The starting design is a 79-residue helical minibinder, modelled against a bacterial DUF4258 domain-containing protein with its third helix lying across the target's surface.

Target sequence: MAFKMDDIKEALKKDKIKWSGHILTRMQQRGIKIKDIINCLSNGEIIEYYEDDYPYPSCLILGDTVDNKSIHVVCALEEDNIWMITAYYPSKSEWLDDLKTRRR

Starting design: MFEFYKKEAEEFLEKFEEDPENAVERVKKKMRRRGFSEHDEDVLLDAIVFAFMMLARSKGLSEEVVEEAAKIILKILRR

Predicted starting complex, target first:
């Protein structure tokens, strides 16, 4: 069964968000703070779902930073843990103006 | 997302143990050949590192060892 935004919000409430040293460093390089991720997870929406991702199903979430900038977050569900895979500011070269639809 | 690069992740792990700097450069080179932008290469590398960490954990490597290897990758990427 595909995981939902509610599963992510529940993991957030239970402090089950998992971070690697790698992703924390990459966020710093991109000017993305932990509070921006928390805001995105609290109020965002899943816009793509990768059910067959290895090793765990993952999804792409569109949400906002605390400064109201649009941000993409990719995370994976491992049991009740949510692992942060990546976070970035989406490019208009790859996404339409809604930042939910890929340019083809 | 990562299903497109499972083979690359497995090759990355093998080459990373032999030559970490070369392994990272090989992934970047493959991304450029496929026409990915620098932004897309950067994001896809994060997904590959994640798969590396999970695969290494499944083989019994400690979190300390896995995180140390990731530090080497990050150092190369920050240049």
């Amino acid at each position: 069964m595909a995981f939902k935004m509610d599963d992510i919000k529940e993991a957030l409430k239970k402090d089950k968000i998992k971070w690697s040293g790698h992703i924390l460093t990459r966020m710093q390089q991109r000017g993305i703070k932990i509070k921006d991720i928390i805001n995105c997870l609290s109020n965002g929406e899943i816009i793509e779902y990768y059910e067959d991702d290895y090793p765990y199903p993952s999804c792409l979430i569109l949400g906002d930073t605390v400064d109201n900038k649009s941000i993409h977050v990719v995370c994976a569900l491992e049991e009740d843990n949510i692992w942060m895979i990546t976070a970035y500011y989406p490019s208009k070269s790859e996404w339409l103006d809604d930042l939910k639809t890929r340019r083809r | 997302m990562f299903e497109f690069y499972k083979k690359e992740a497995e090759e990355f792990l093998e080459k990373f143990e032999e030559d970490p700097e070369n392994a990272v450069e090989r992934v970047k080179k493959k991304m450029r050949r496929r026409g990915f932008s620098e932004h897309d290469e950067d994001v896809l590398l994060d997904a590959i590192v994640f798969a590396f960490m999970m695969l290494a954990r499944s083989k019994g490597l400690s979190e300390e060892v896995v995180e140390e290897a990731a530090k080497i990758i990050l150092k190369i990427l920050r240049r």

All structures and binding effects described here come from computation, and none has been measured in the laboratory.

On helix 3, binder D42 and D46 form salt bridges with target R26 and R30, while H39 and V43 rest on target Y88. Further along, binder F50 and M54 cover a hydrophobic patch around target P55 and W83, and A51 touches target Y54. The binder's N-terminus reaches target Y50 and Y54, and helix 4 runs past target G21 and H22. Each design is compared with the baseline, the best sequence up to that point, whose replacements it inherits.

Design 1 combines E67R and A70M in helix 4 and is predicted to be neutral. Binder E67 hydrogen-bonds to the backbone of target G21, and A70 grazes target H22. Neither new side chain holds a steady contact, which suggests that these interactions are dispensable or are offset by small gains elsewhere.

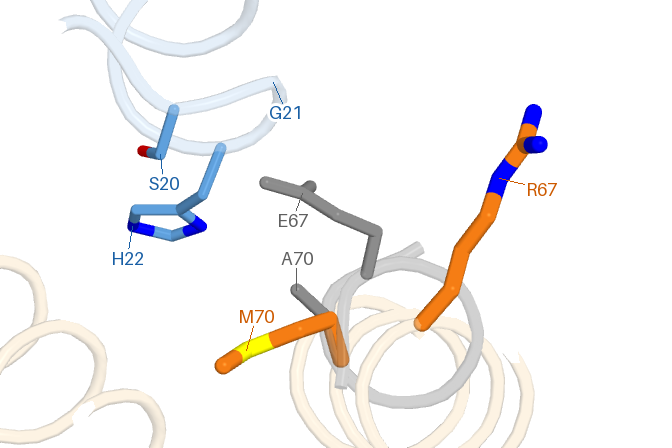
E67R and A70M are shown near target S20, G21 and H22, with old side chains in gray, new ones in orange and target residues in blue. In every panel, a dashed line is a polar contact in that particular model; only those that persist from model to model count as bonds in the text.

Design 2 introduces S58M in helix 3, and predicted binding is essentially unchanged. The serine has no lasting contact, whereas methionine reaches target P55 and Y56. Binder F50 loses its own contact with P55, so packing may simply be redistributed.

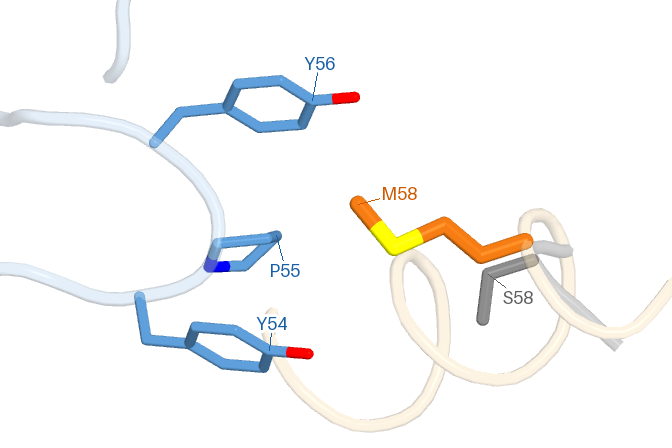
S58M is shown with target Y54, P55 and Y56.

Design 3, F50L, is predicted to impair binding severely. The binder's phenylalanine lies against target P55, A76, W83 and I85, and with leucine no reliable bound arrangement emerges. A smaller, branched side chain probably cannot fill this broad hydrophobic patch as a ring does.

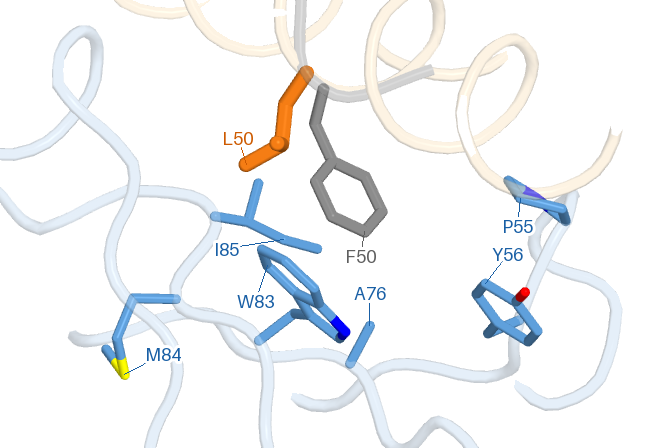
F50L is shown with target P55, A76, W83 and I85.

Design 4 pairs E3K with R78L and performs about as well as the baseline in silico. Binder position 3, in helix 1, makes no steady contact with either charge. Near the end of helix 4, R78 brushes target Q29 and leucine brushes target R26, so little is at stake in this pose.

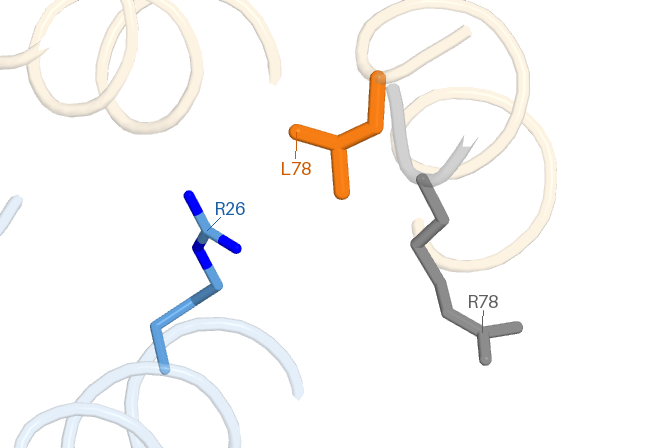
R78L is shown near target R26, with the old binder superimposed on the new pose.

Design 5 carries A51K, which is predicted to strengthen binding greatly. Where alanine only rests against target Y54, lysine forms a salt bridge with target D53 and a hydrogen bond to the Y54 backbone. Its length and positive charge appear well matched to this acidic loop. Helix 1 also gains contacts: the F2 backbone bonds to target E48, Y5 bonds to target R102, and K6 meets target Y50. This design becomes the baseline.

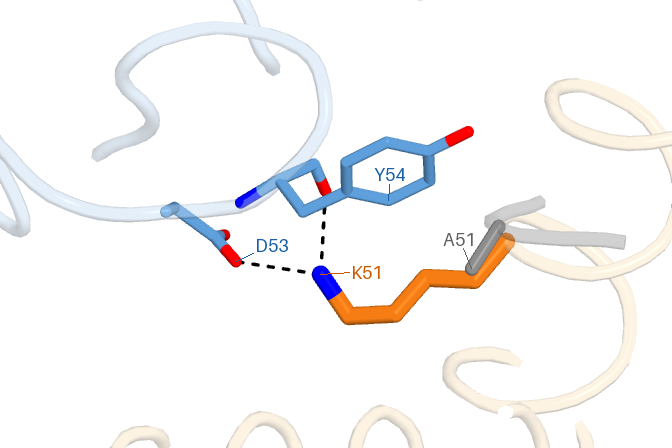
A51K is shown with target D53 and Y54.

Design 6, with D42N and L74V, underperforms by a wide margin in silico. The neutral asparagine still hydrogen-bonds to target R26 and touches R30, but the aspartate's salt bridge to R26 is gone. Binder position 74, in helix 4, is marginal before and after. The lost charge is the likelier cause, although it is not tested alone. Hydrogen bonds from binder F2 and Y5 also disappear.

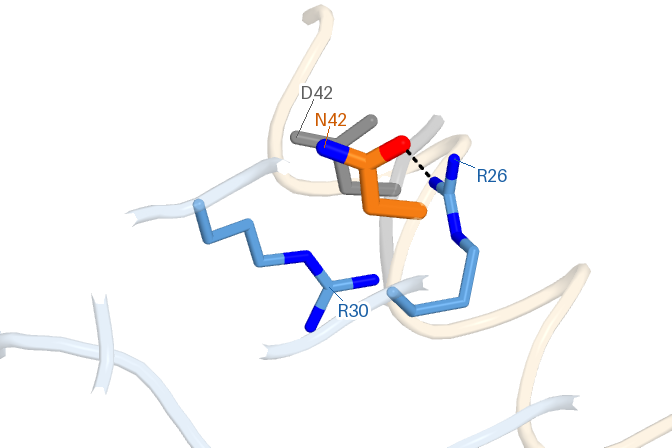
D42N is shown with target R26 and R30.

Design 7 makes the conservative replacement D46E and is predicted to diminish binding sharply. Glutamate retains the salt bridges to target R26 and R30 and the hydrogen bond to T86, but loses the bond to target H22. The F2 and Y5 hydrogen bonds are lost as well. The site seems to require aspartate's short reach as well as its charge.

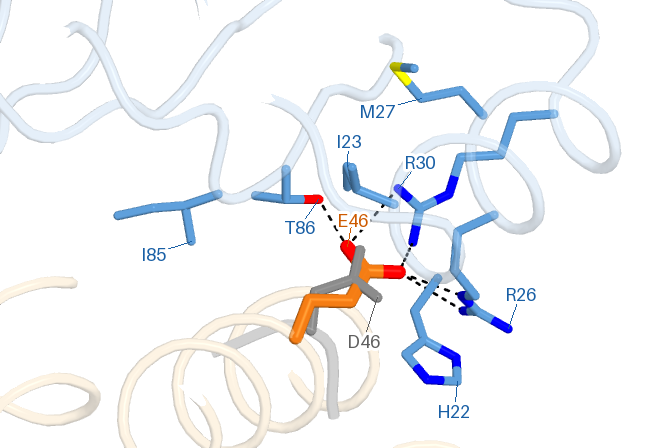
D46E is shown with target H22, R26, R30 and T86.

Design 8 contains E3I and is predicted to be deleterious. In the current baseline, binder E3 lies against target Y50, whereas isoleucine only skims target D53. Helix 1 gains contacts with target Y54 and loses the F2 and Y5 hydrogen bonds, suggesting a shift to a less favorable position.

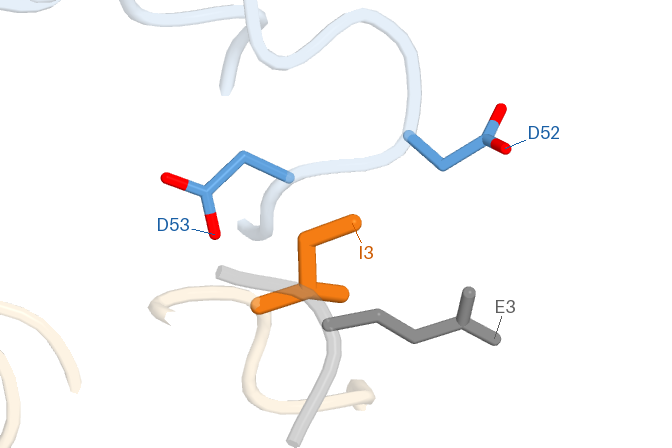
E3I is shown near target D52 and D53, with the old binder superimposed on the new pose.

Design 9 joins L13F to K51H and is predicted to weaken binding substantially. In helix 1, phenylalanine gives up the leucine's contact with target Y54. Histidine hydrogen-bonds to target D53 and the Y54 backbone, but, being shorter and mostly uncharged, does not reproduce the lysine's salt bridge. Either loss could contribute.

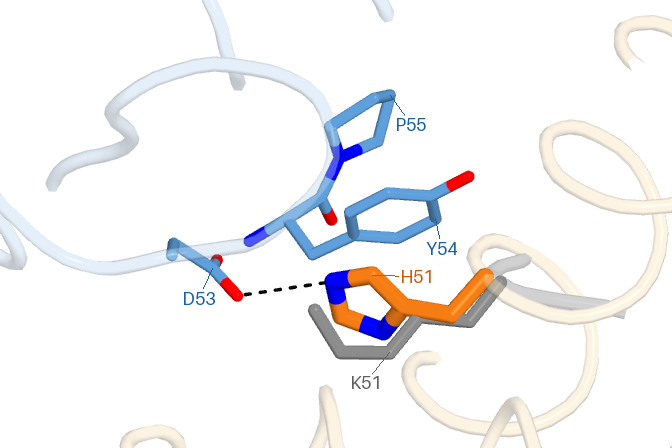
K51H is shown with target D53, Y54 and P55.

With K6R and F50Y, design 10 outperforms the baseline in silico. Arginine keeps the lysine's packing against target Y50 and D53 and adds a salt bridge to D53. The binder's new tyrosine preserves an aromatic ring over target P55 and I85, though contact with W83 drops out. Binder F2 and L74 gain contacts with target T86 and H22, respectively. The benefit cannot be assigned to either replacement, and both are carried forward.

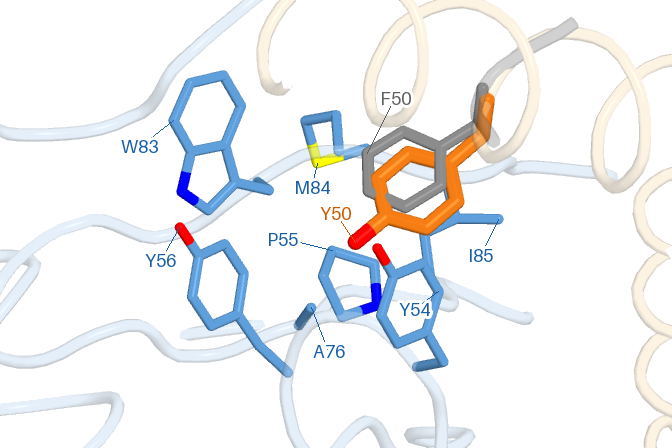
F50Y is shown with target P55, W83 and I85.

Design 11 tests D40Y with R78D and is predicted to impair binding. The pair removes like-charge encounters between binder D40 and target E94 and between binder R78 and target R26. Tyrosine settles on target Y88 and E94 but forfeits the aspartate's salt bridge to target R102, while D78 hardly reaches target Q29. Any relief of repulsion appears too small to offset the losses.

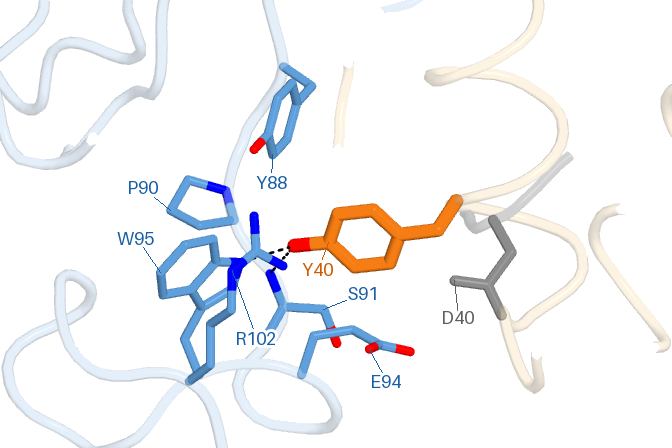
D40Y is shown with target Y88, E94 and R102.

Design 12, bearing Y5F and H39D, underperforms in silico. Phenylalanine lacks the hydroxyl that links binder Y5 to target R102. Aspartate abandons the histidine's packing on target Y88 and E94 and its hydrogen bond to W95, perhaps because E94 repels it. Neither new residue engages the target steadily.

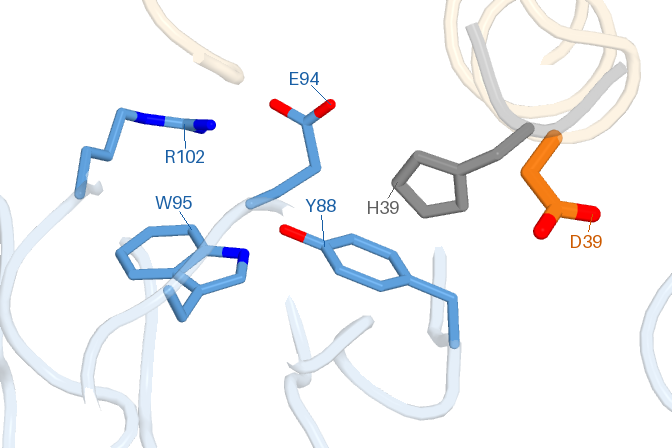
H39D is shown with target Y88, E94, W95 and R102.

Design 13 couples the reversion Y50F with L74R and is predicted to diminish binding. The binder's phenylalanine exchanges contact with target P55 for A76 and W83, keeping I85. Arginine adds a hydrogen bond to target H22, which leucine only packs against, but brings positive charge close to target R26 and R30. Repulsion is a plausible cause, and the pair does not establish which aromatic residue is preferable.

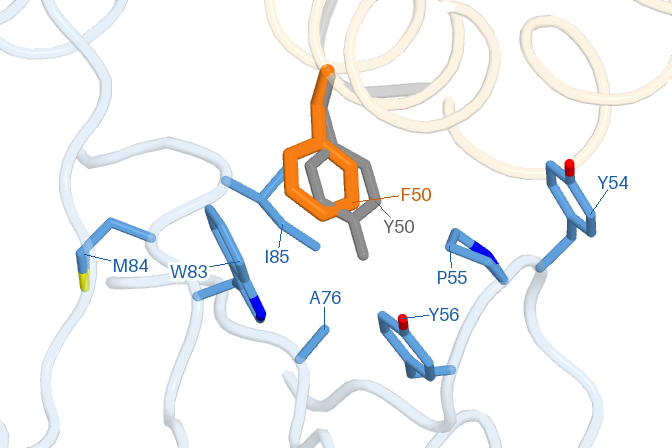
Y50F is shown with target P55, A76, W83 and I85.

Design 14 introduces R6I, which is predicted to boost binding. Isoleucine maintains the packing on target Y50 and D53 without the arginine's salt bridge, and binder L13 regains contact with target Y54. A compact nonpolar side chain may seat helix 1 better than a long, flexible, charged one. This sequence is the new baseline.

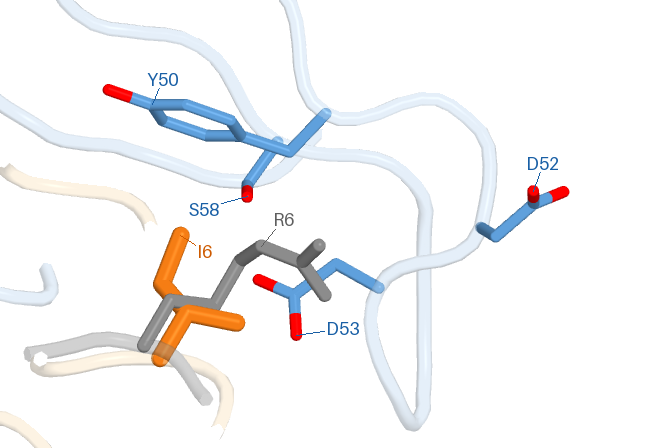
R6I is shown with target Y50 and D53.

Design 15 brings together D40E and I76Y and is predicted to be strongly deleterious. Glutamate gains a salt bridge to target R104 but presses against the similarly charged target E94. Binder position 76, in helix 4, has no steady target contact with either side chain. The contact between binder L13 and target Y54 is lost, as is a backbone hydrogen bond between binder D42 and target R26.

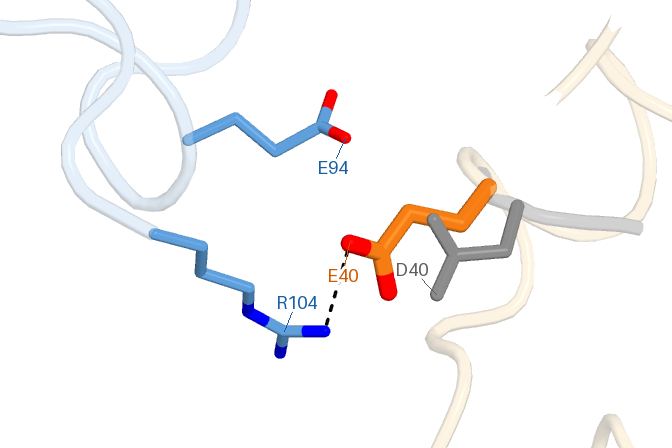
D40E is shown with target E94 and R104.

In design 16, I6R and A70S are predicted to weaken binding markedly. The restored arginine bridges to target D53 but lacks the isoleucine's contact with target Y50. Serine grazes target H22, where alanine has no steady contact. The direction agrees with design 14, although the larger effect suggests that A70S also plays a part.

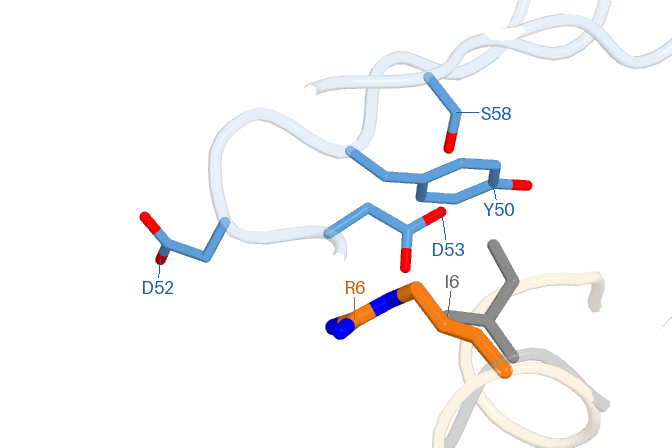
I6R is shown with target Y50 and D53.

Design 17, V43I, underperforms the baseline in silico. Both side chains rest on target Y88, and the only reported contact change is the distant loss of binder L13 against target Y54. The added methyl group may nudge the binder out of position, but the contacts offer no firm explanation.

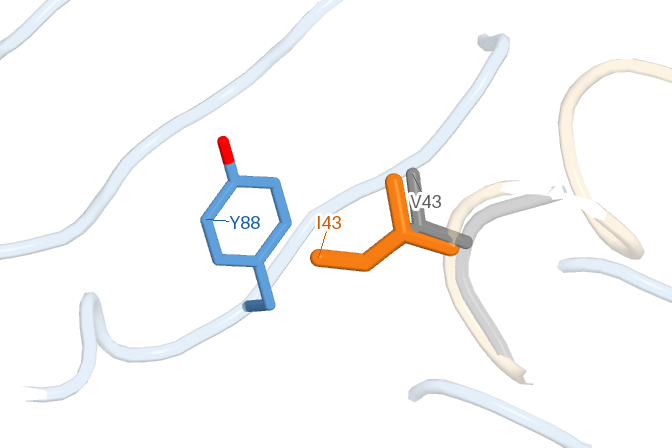
V43I is shown with target Y88.

Design 18 carries D40E alone and is predicted to impair binding. The longer acid again presses on target E94, this time without reaching R104, and binder L13 again leaves target Y54. Closer approach of like charges is a reasonable explanation. The penalty is smaller than in design 15, implying an additional cost from I76Y there.

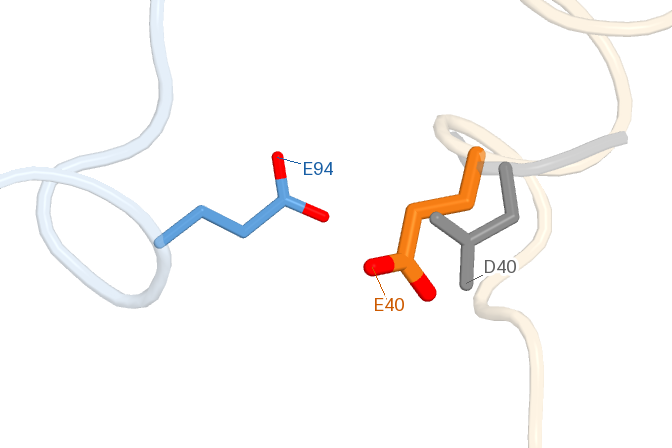
D40E is shown with target E94.

Design 19 combines V43I with K71M and is predicted to be deleterious. Isoleucine keeps the valine's contact with target Y88, while neither lysine nor methionine at binder position 71, in helix 4, holds on to the target. The outcome and the lost L13 contact resemble design 17, so V43I probably accounts for the decline.

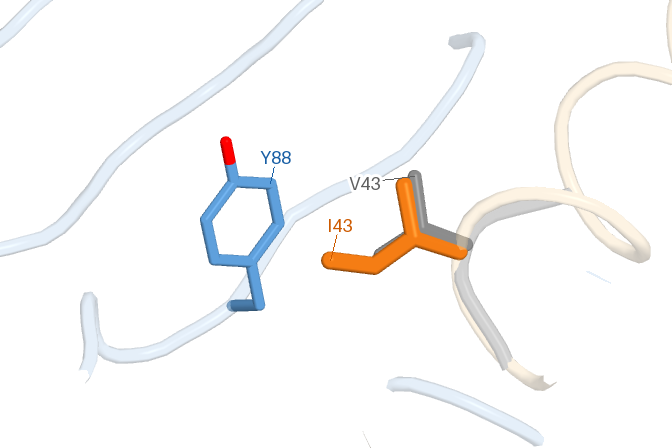
V43I is shown beside target Y88.

The best sequence overall is design 14, which differs from the start by K6I, F50Y and A51K. It has a confidently modelled interface and greatly outperforms the starting design in silico.

Final design: MFEFYIKEAEEFLEKFEEDPENAVERVKKKMRRRGFSEHDEDVLLDAIVYKFMMLARSKGLSEEVVEEAAKIILKILRR

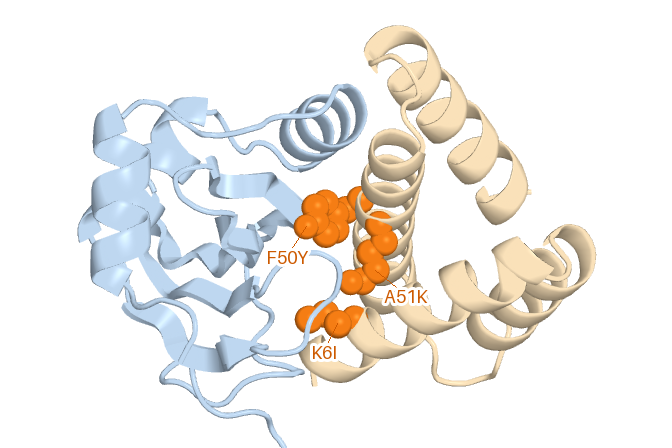
The final complex is shown with the target in pale blue, the binder in pale orange and side chains that differ from the start as orange spheres.

The predictions favor a binder whose third helix matches each part of this target in both charge and size. Aspartates at binder positions 42 and 46 face target R26 and R30, with D46 also bonding to target H22 and T86. An aromatic ring at position 50, supported by M54, covers the target patch of P55, W83 and I85, and lysine at 51 engages target D53 and the Y54 backbone. Binder H39 and a small V43 suit target Y88. On helix 1, isoleucine is preferred to arginine at position 6, against target Y50, and the best design retains E3 beside that tyrosine and L13 against target Y54.

The predictions disfavor lengthening the acids at binder positions 40 and 46, enlarging V43, and placing leucine at 50 or isoleucine at 3. Paired replacements also argue, less directly, against removing the charge at 42 or 51, putting an acid at 39, or bringing arginine at 74 toward the target's own arginines. Added packing at position 58 brings no predicted gain.